Biochemist: What is the starting design, and how does it sit on its target, a GRAM domain-containing protein from Bacillota?

The target sequence, possibly a single domain of the protein, is: MGGAYSASLCRGGITGGCLTIQPGGLLFTTQKIQVPRDKRRIFIPFADLRGVGPSRVFGFPAVRLETGAQGWEFVIFRRAAFLRELRSCWLGREISF

The starting minibinder, 83 residues long, is: NDLEEFERILQDIINIALEIASKIFNELKKKEKKGDDEEVRKIIRIVKKILKAVRMIVYSIWYIFRKLNGEEEEEEEEEEEEQ

Predicted complex (target, then binder):
Amino acid sequence: MGGAYSASLCRGGITGGCLTIQPGGLLFTTQKIQVPRDKRRIFIPFADLRGVGPSRVFGFPAVRLETGAQGWEFVIFRRAAFLRELRSCWLGREISF
Amino acid sequence: NDLEEFERILQDIINIALEIASKIFNELKKKEKKGDDEEVRKIIRIVKKILKAVRMIVYSIWYIFRKLNGEEEEEEEEEEEEQ
Repeated sequence: MGGAYSASLCRGGITGGCLTIQPGGLLFTTQKIQVPRDKRRIFIPFADLRGVGPSRVFGFPAVRLETGAQGWEFVIFRRAAFLRELRSCWLGREISF
Repeated sequence: NDLEEFERILQDIINIALEIASKIFNELKKKEKKGDDEEVRKIIRIVKKILKAVRMIVYSIWYIFRKLNGEEEEEEEEEEEEQ
């Protein structure tokens, strides 16, 4: 259905994992055992997305996702490919970029 | 497949660099309260230069690896210099 992208979640700390584009949203997963359970699997429904745009974390290319409750920031090695696929799957209606 | 596994390895290197940088900056901000602002800022500049070098190396290795495997992707090039 959608692609899977190696990514680093940048929120209070840095958590490596995989960001997968699914039919209804984005799923971030990590297998690092020292990561708190509530951060091992994070699902961001497309319905909650208000904006998607490029950003940088310590100069590394990143993607910022805005929801009503909070923002999410992922350093994604293949950022351009991820953004192209995300726009295709989300149809671009809430993308401010 | 080898390209996807290599991508994951390079992303893991980036993740480690980000984790280390985050820890260093957090410790330096604690020491900034002691009035050693000039030394702290010098160290921060050095760390930022190191992170820039790591970023350039990782993306350059990725470019070379894809060329050796016959790929023709253009999205791996990043913008020029940042702060």

Structural biologist: Every structure and outcome here is computed, and none has been confirmed by experiment. The binder lays two helices against the target and ends in a glutamate-rich tail. From helix 1, L10, I14, L18, A21 and F25 cover a hydrophobic surface that includes the target's F58, F60 and F77. Binder Q11 and N15 hydrogen-bond to target S8 and nearby backbone, while binder E7 and E19 form salt bridges with target R78 and K32, respectively. Helix 2 meets the same phenylalanines through L51, R55, V58, Y59 and W62. This is our first working design, and each variant is compared with the working design of the moment.

Biochemist: What does E75P do in the binder's tail?

Structural biologist: Computed binding stays about the same. Neither glutamate nor proline keeps a steady contact with the target. Binder R66 comes close to the similarly charged target R78, with no evident net cost. The substitution is not kept.

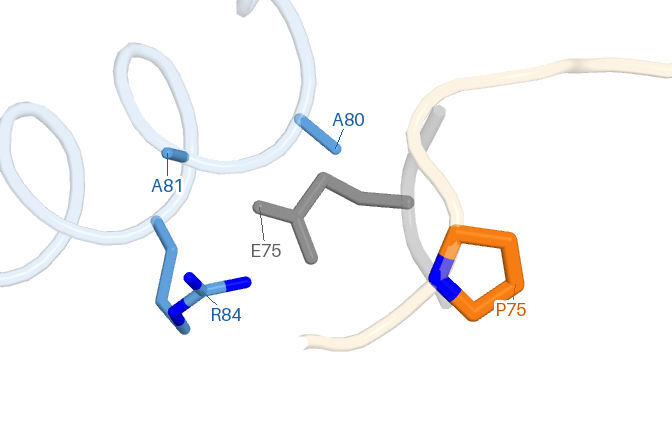
E75P is shown with the old side chain in gray, the new one in orange, and target A80, A81 and R84 in blue. Each close-up shows one of several predicted models, with close polar atoms joined by dashes; the discussion ignores those that don't recur across predictions.

Biochemist: And L18F, in helix 1?

Structural biologist: It is predicted to diminish binding. The leucine nestles among target I14, V57, F58, F60 and V75. Phenylalanine keeps most of those partners but loses V57, and binder Q11 and N15 lose their hydrogen bonds to the backbone of target V75 and G16. The larger, stiffer ring probably fits less well and disturbs its polar neighbors. L18 stays.

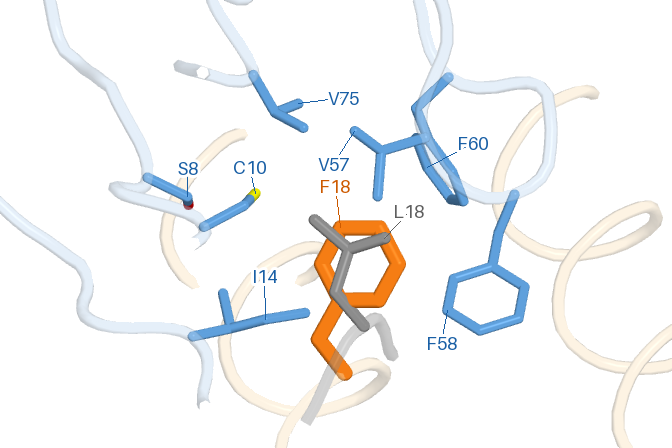
L18F is shown among target I14, V57, F58, F60 and V75.

Biochemist: How does N15L fare, a turn earlier on that helix?

Structural biologist: The calculation is essentially indifferent. Asparagine hydrogen-bonds to target S8 and the backbone of G16, whereas leucine rests against target I14 and G16. The new nonpolar contact may compensate for the lost bonds. The working design keeps N15.

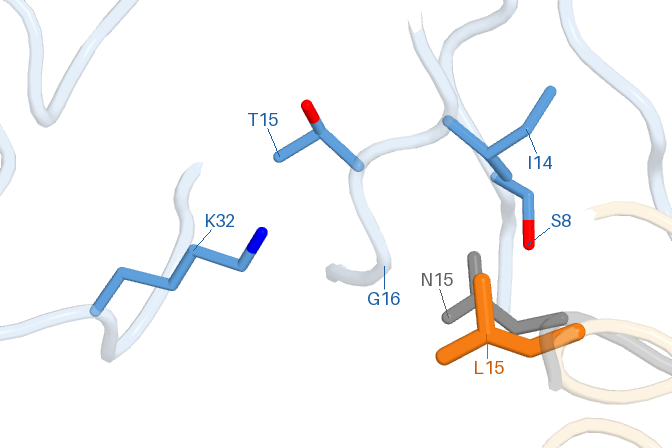
N15L appears beside target S8, I14 and G16.

Biochemist: What about Q11Y, also in helix 1?

Structural biologist: That is predicted to boost binding. Glutamine lies against target S6 and A7 and hydrogen-bonds to S8 and the backbone of V75 and F77. Tyrosine gives up the F77 bond, adds one to the S8 backbone, and extends its packing over target S8, V75 and F77. A broad ring seems to suit this patch. Elsewhere, binder S22 now touches target I14, and binder E74 pairs with target R84. Q11Y joins the working design.

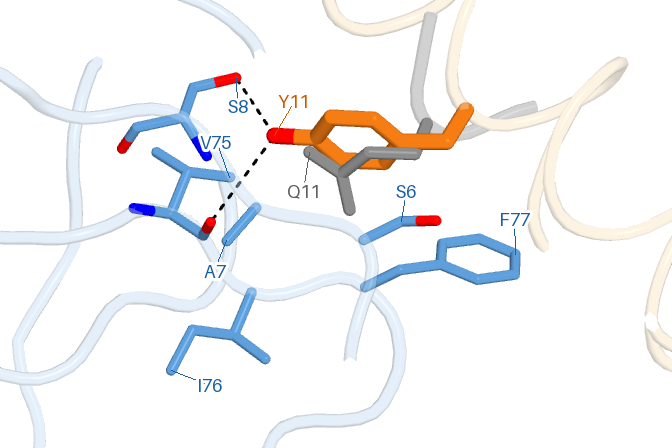
Q11Y is shown with target S6, A7, S8, V75 and F77.

Biochemist: Back in the tail, what comes of E80M?

Structural biologist: Predicted binding hardly moves. The glutamate only grazes target R56, and methionine finds no lasting partner. The salt bridge from binder E74 to target R84 disappears, as does a hydrogen bond from binder R55 to the backbone of target F58, so neither looks decisive. This variant is set aside.

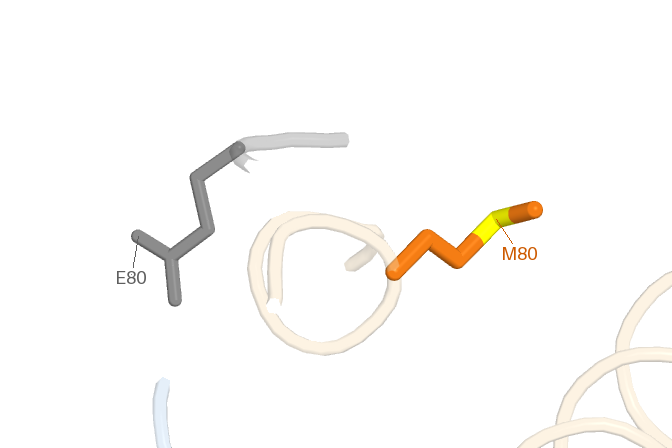
E80M is shown with the old binder laid onto the new pose and no target residue close enough to draw.

Biochemist: And F6M, near the start of helix 1?

Structural biologist: It is expected to make little difference. Neither side chain engages the target steadily, and although binder S22 slips away from target I14, no penalty is apparent. F6 remains.

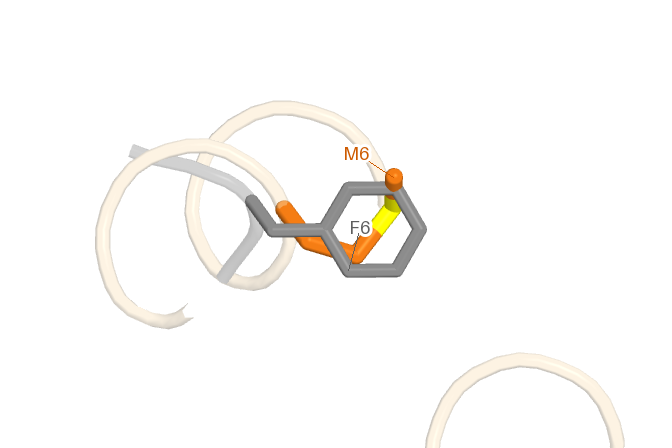
F6M is shown with no target residue within drawing range.

Biochemist: What happens when S22Y in helix 1 is combined with E80M?

Structural biologist: Computed binding goes up. Serine touches only target I14, but tyrosine reaches across target G12, G13, I14 and F58 and hydrogen-bonds to the G12 backbone. Glycines leave their backbone accessible, which can let a ring lie close. Binder M80 again has no steady partner, while binder E76 gains contact with target R78. Since E80M alone changes little in the same working design, S22Y is the likely source of the gain. Both substitutions are carried forward.

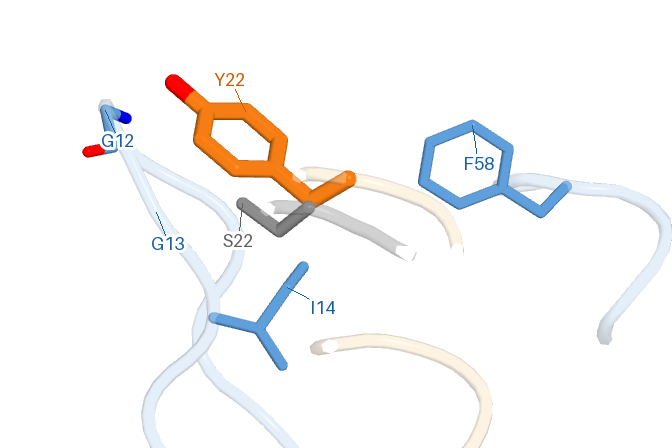
S22Y is shown with target G12, G13, I14 and F58.

Biochemist: How about R8K together with Y11F, both in helix 1?

Structural biologist: The pair is neither favored nor disfavored by the calculation. Arginine only brushes target S6 and C18, and lysine holds no contact. Phenylalanine lacks the tyrosine's hydrogen bonds and its contact with target V75, yet still covers target S6, A7, S8 and F77. That suggests the ring matters more than the hydroxyl, though a paired variant cannot establish it. Neither substitution is adopted.

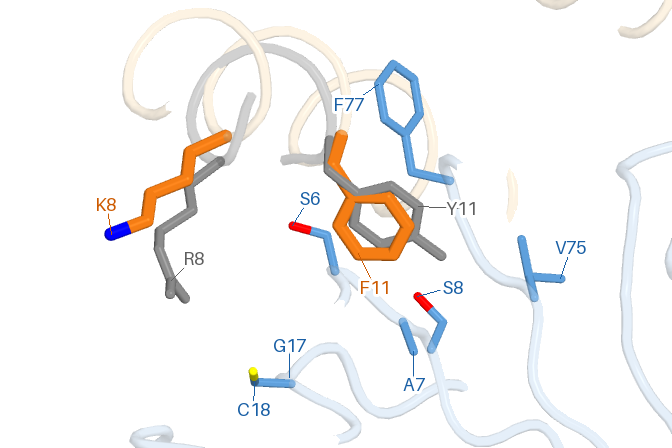
Y11F and R8K appear with target S6, A7, S8, G17, C18, V75 and F77.

Biochemist: What does A21W do, farther along helix 1?

Structural biologist: It is expected to hurt. Alanine sits against target F58, whereas the much larger tryptophan makes only glancing contact with it. Binder E76 also leaves target R78. My inference is that a methyl group fits beside F58 and an indole cannot settle into the same space. A21 is retained.

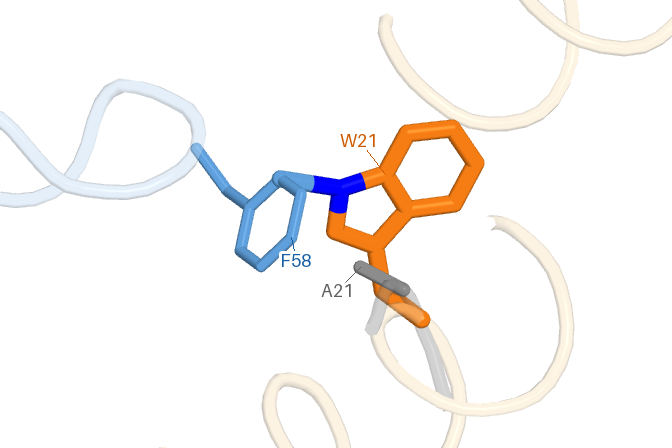
A21W is shown next to target F58.

Biochemist: And Y63R, in helix 2?

Structural biologist: Computed binding holds level. Neither tyrosine nor arginine has a stable partner on the target, so the added charge has nothing obvious to act on. The working design is unchanged.

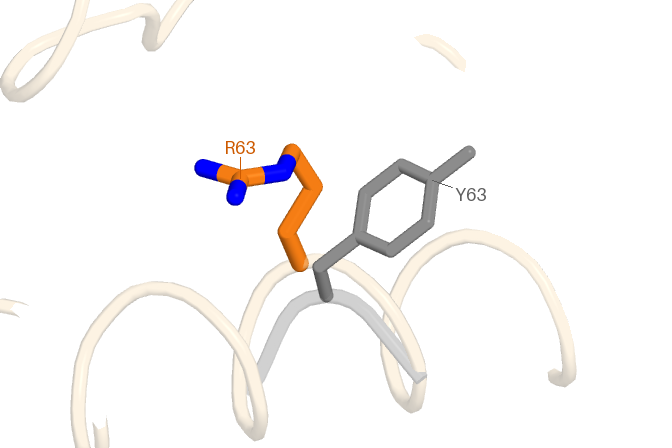
Y63R is shown with no target residue near enough to include.

Biochemist: What is the outcome for N15T with E19I, in helix 1?

Structural biologist: Computed binding goes down sharply. Threonine keeps the hydrogen bond to target S8 but loses asparagine's bond to the G16 backbone. Isoleucine still touches target I14 but cannot replace glutamate's salt bridge to target K32. Binder Y11 also stops packing against target V75.

The missing polar contacts may contribute, and both new residues are beta-branched, which can strain a helix. Losing the G16 bond is unlikely to be the whole story, because N15L tolerates that in the starting design. Neither N15T nor E19I is examined alone, so the blame cannot be divided. Both are dropped.

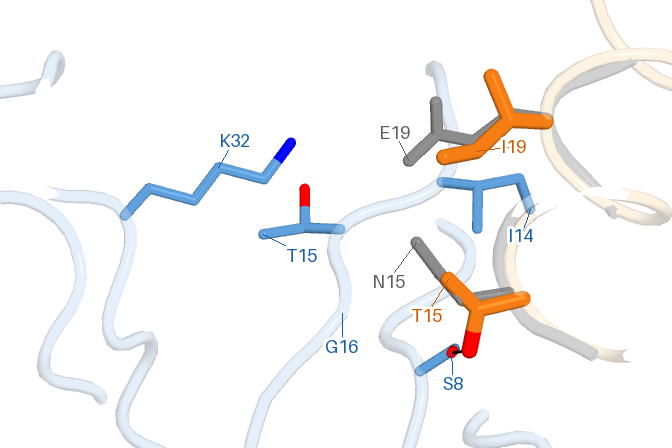
N15T and E19I are shown with target S8, I14, G16 and K32.

Biochemist: What does Y11F do by itself?

Structural biologist: It leaves predicted binding about where it is. The hydrogen bonds to target S8 and V75 go, along with the packing against V75, while the ring stays on target S6, A7, S8 and F77. Taken with Q11Y, this points to aromatic packing as the main benefit at binder position 11. The working design keeps tyrosine.

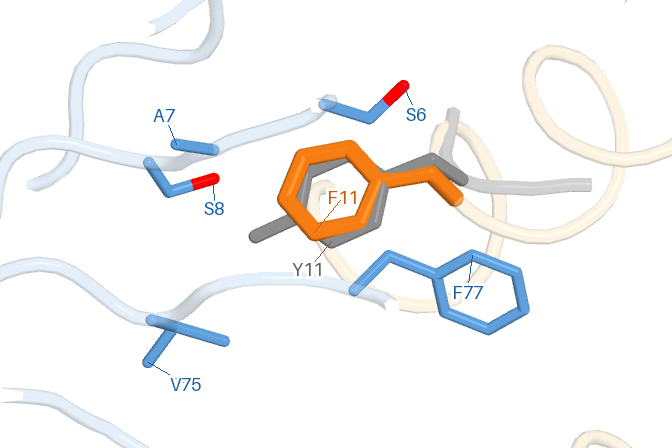
Y11F is shown against target S6, A7, S8, V75 and F77.

Biochemist: And shortening two tail side chains, with E76D and E78D?

Structural biologist: No real change in binding is predicted. Binder E76 touches target R78 and A80 and hydrogen-bonds to the A80 backbone, all of which aspartate loses. Binder position 78 trades contact with target P61 for a backbone hydrogen bond to target R56. These tail contacts appear easy to exchange or do without. The glutamates stay.

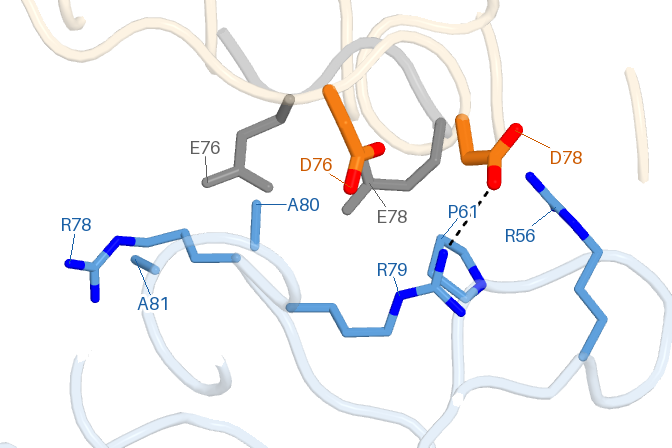
E76D and E78D appear with target R56, P61, R78 and A80.

Biochemist: What about I14Y, in the binder's helix 1?

Structural biologist: It is disfavored by the calculation. Both side chains lie against target F60 and F77, so the larger ring finds no new partner. Meanwhile, binder E7 loses a hydrogen bond to target S6, and binder Y11 loses its packing against target S8 and its bond to the V75 backbone. The extra bulk probably displaces these neighbors. The binder keeps I14.

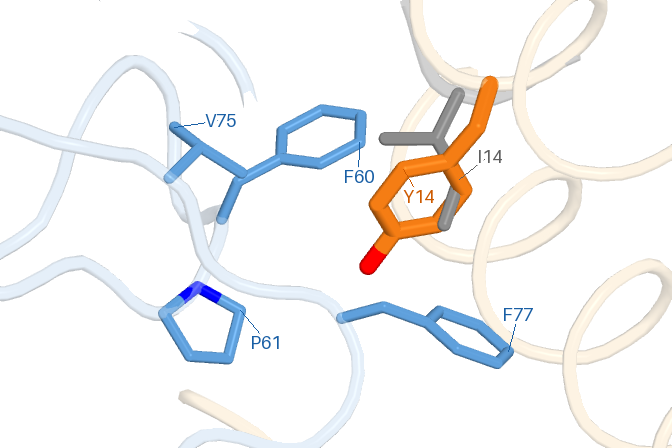
I14Y is shown with target F60, P61, V75 and F77.

Biochemist: How does R66L fare, toward the end of helix 2?

Structural biologist: It is expected to help. Neither arginine nor leucine contacts the target steadily, so direct contacts don't explain the result. Elsewhere, binder L10 and V58 gain packing against target F77, and binder Y59 gains a hydrogen bond to its backbone, while binder E76 loses contact with target R78. Removing a positive charge in the vicinity of R78 might let the helices settle better, but that is conjecture. R66L enters the working design.

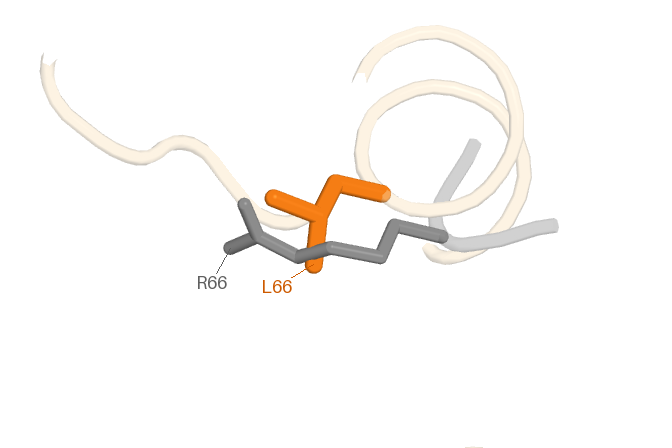
R66L is shown with no target residue close enough to appear.

Biochemist: And R8K on its own?

Structural biologist: Computed binding is about the same. In this working design, arginine hydrogen-bonds to the backbone of target G17, whereas lysine merely skims target S6. That bond seems dispensable, but with nothing gained, R8 stays.

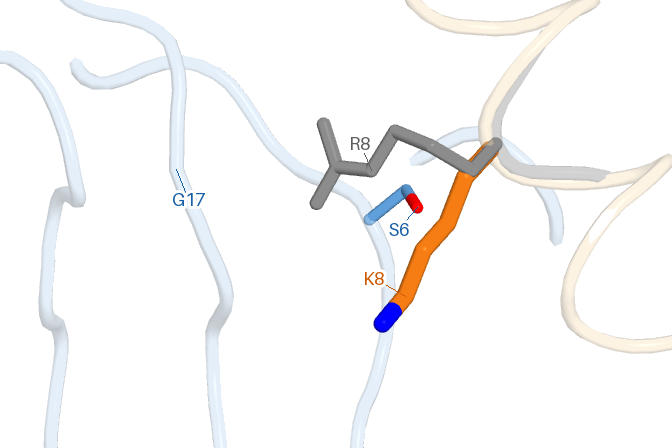
R8K is shown near target S6 and G17.

Biochemist: What comes of pairing Y11F with E73V in the tail?

Structural biologist: The predicted effect is neutral. Phenylalanine again preserves the ring packing without the hydrogen bonds. Valine gives up glutamate's salt bridge to target R78, but binder E7 forms one there instead, perhaps compensating. Binder E76 also shifts from target P61 and R79 toward R78. Neither substitution is kept.

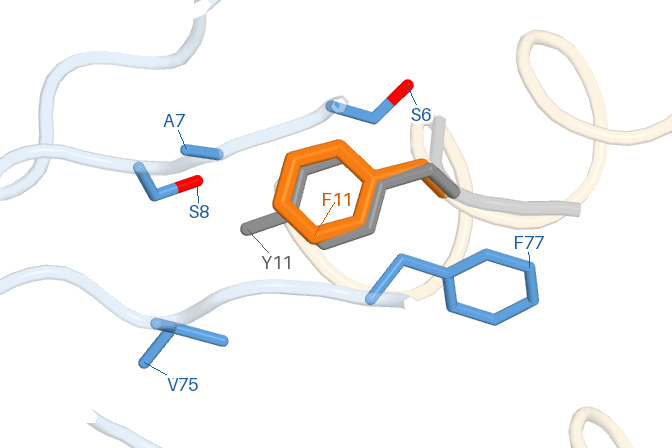
Y11F is shown with target S6, A7, S8, V75 and F77.

Biochemist: Which design comes out best overall?

Structural biologist: The one carrying Q11Y, S22Y, R66L and E80M. It is predicted to bind far better than the start, and its modelled interface is confident.

Its sequence is: NDLEEFERILYDIINIALEIAYKIFNELKKKEKKGDDEEVRKIIRIVKKILKAVRMIVYSIWYIFLKLNGEEEEEEEEEMEEQ

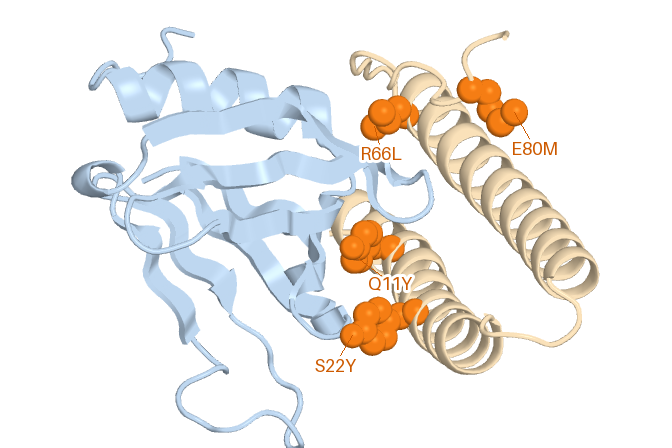
The whole final complex is shown with the target in pale blue, the binder in pale orange, and side chains that differ from the start as orange spheres.

Biochemist: So what does this target want from a binder?

Structural biologist: The predictions favor a hydrophobic face over target F58, F60 and F77, supplied by helix 1 and supported by L51, V58, Y59 and W62 in helix 2. They favor an aromatic ring at binder position 11, with the hydroxyl optional, and probably tyrosine at 22 against the target's G12 and G13 loop. Leucine is preferred to arginine at 66, apparently indirectly, while the tail tolerates the changes tried.

They also favor keeping binder I14 and L18 aliphatic and A21 small, since the larger aromatic tried at each lowers computed binding. Binder N15 and E19, the latter paired with target K32, are best retained: leucine is tolerated at 15, but N15T with E19I brings the largest predicted loss.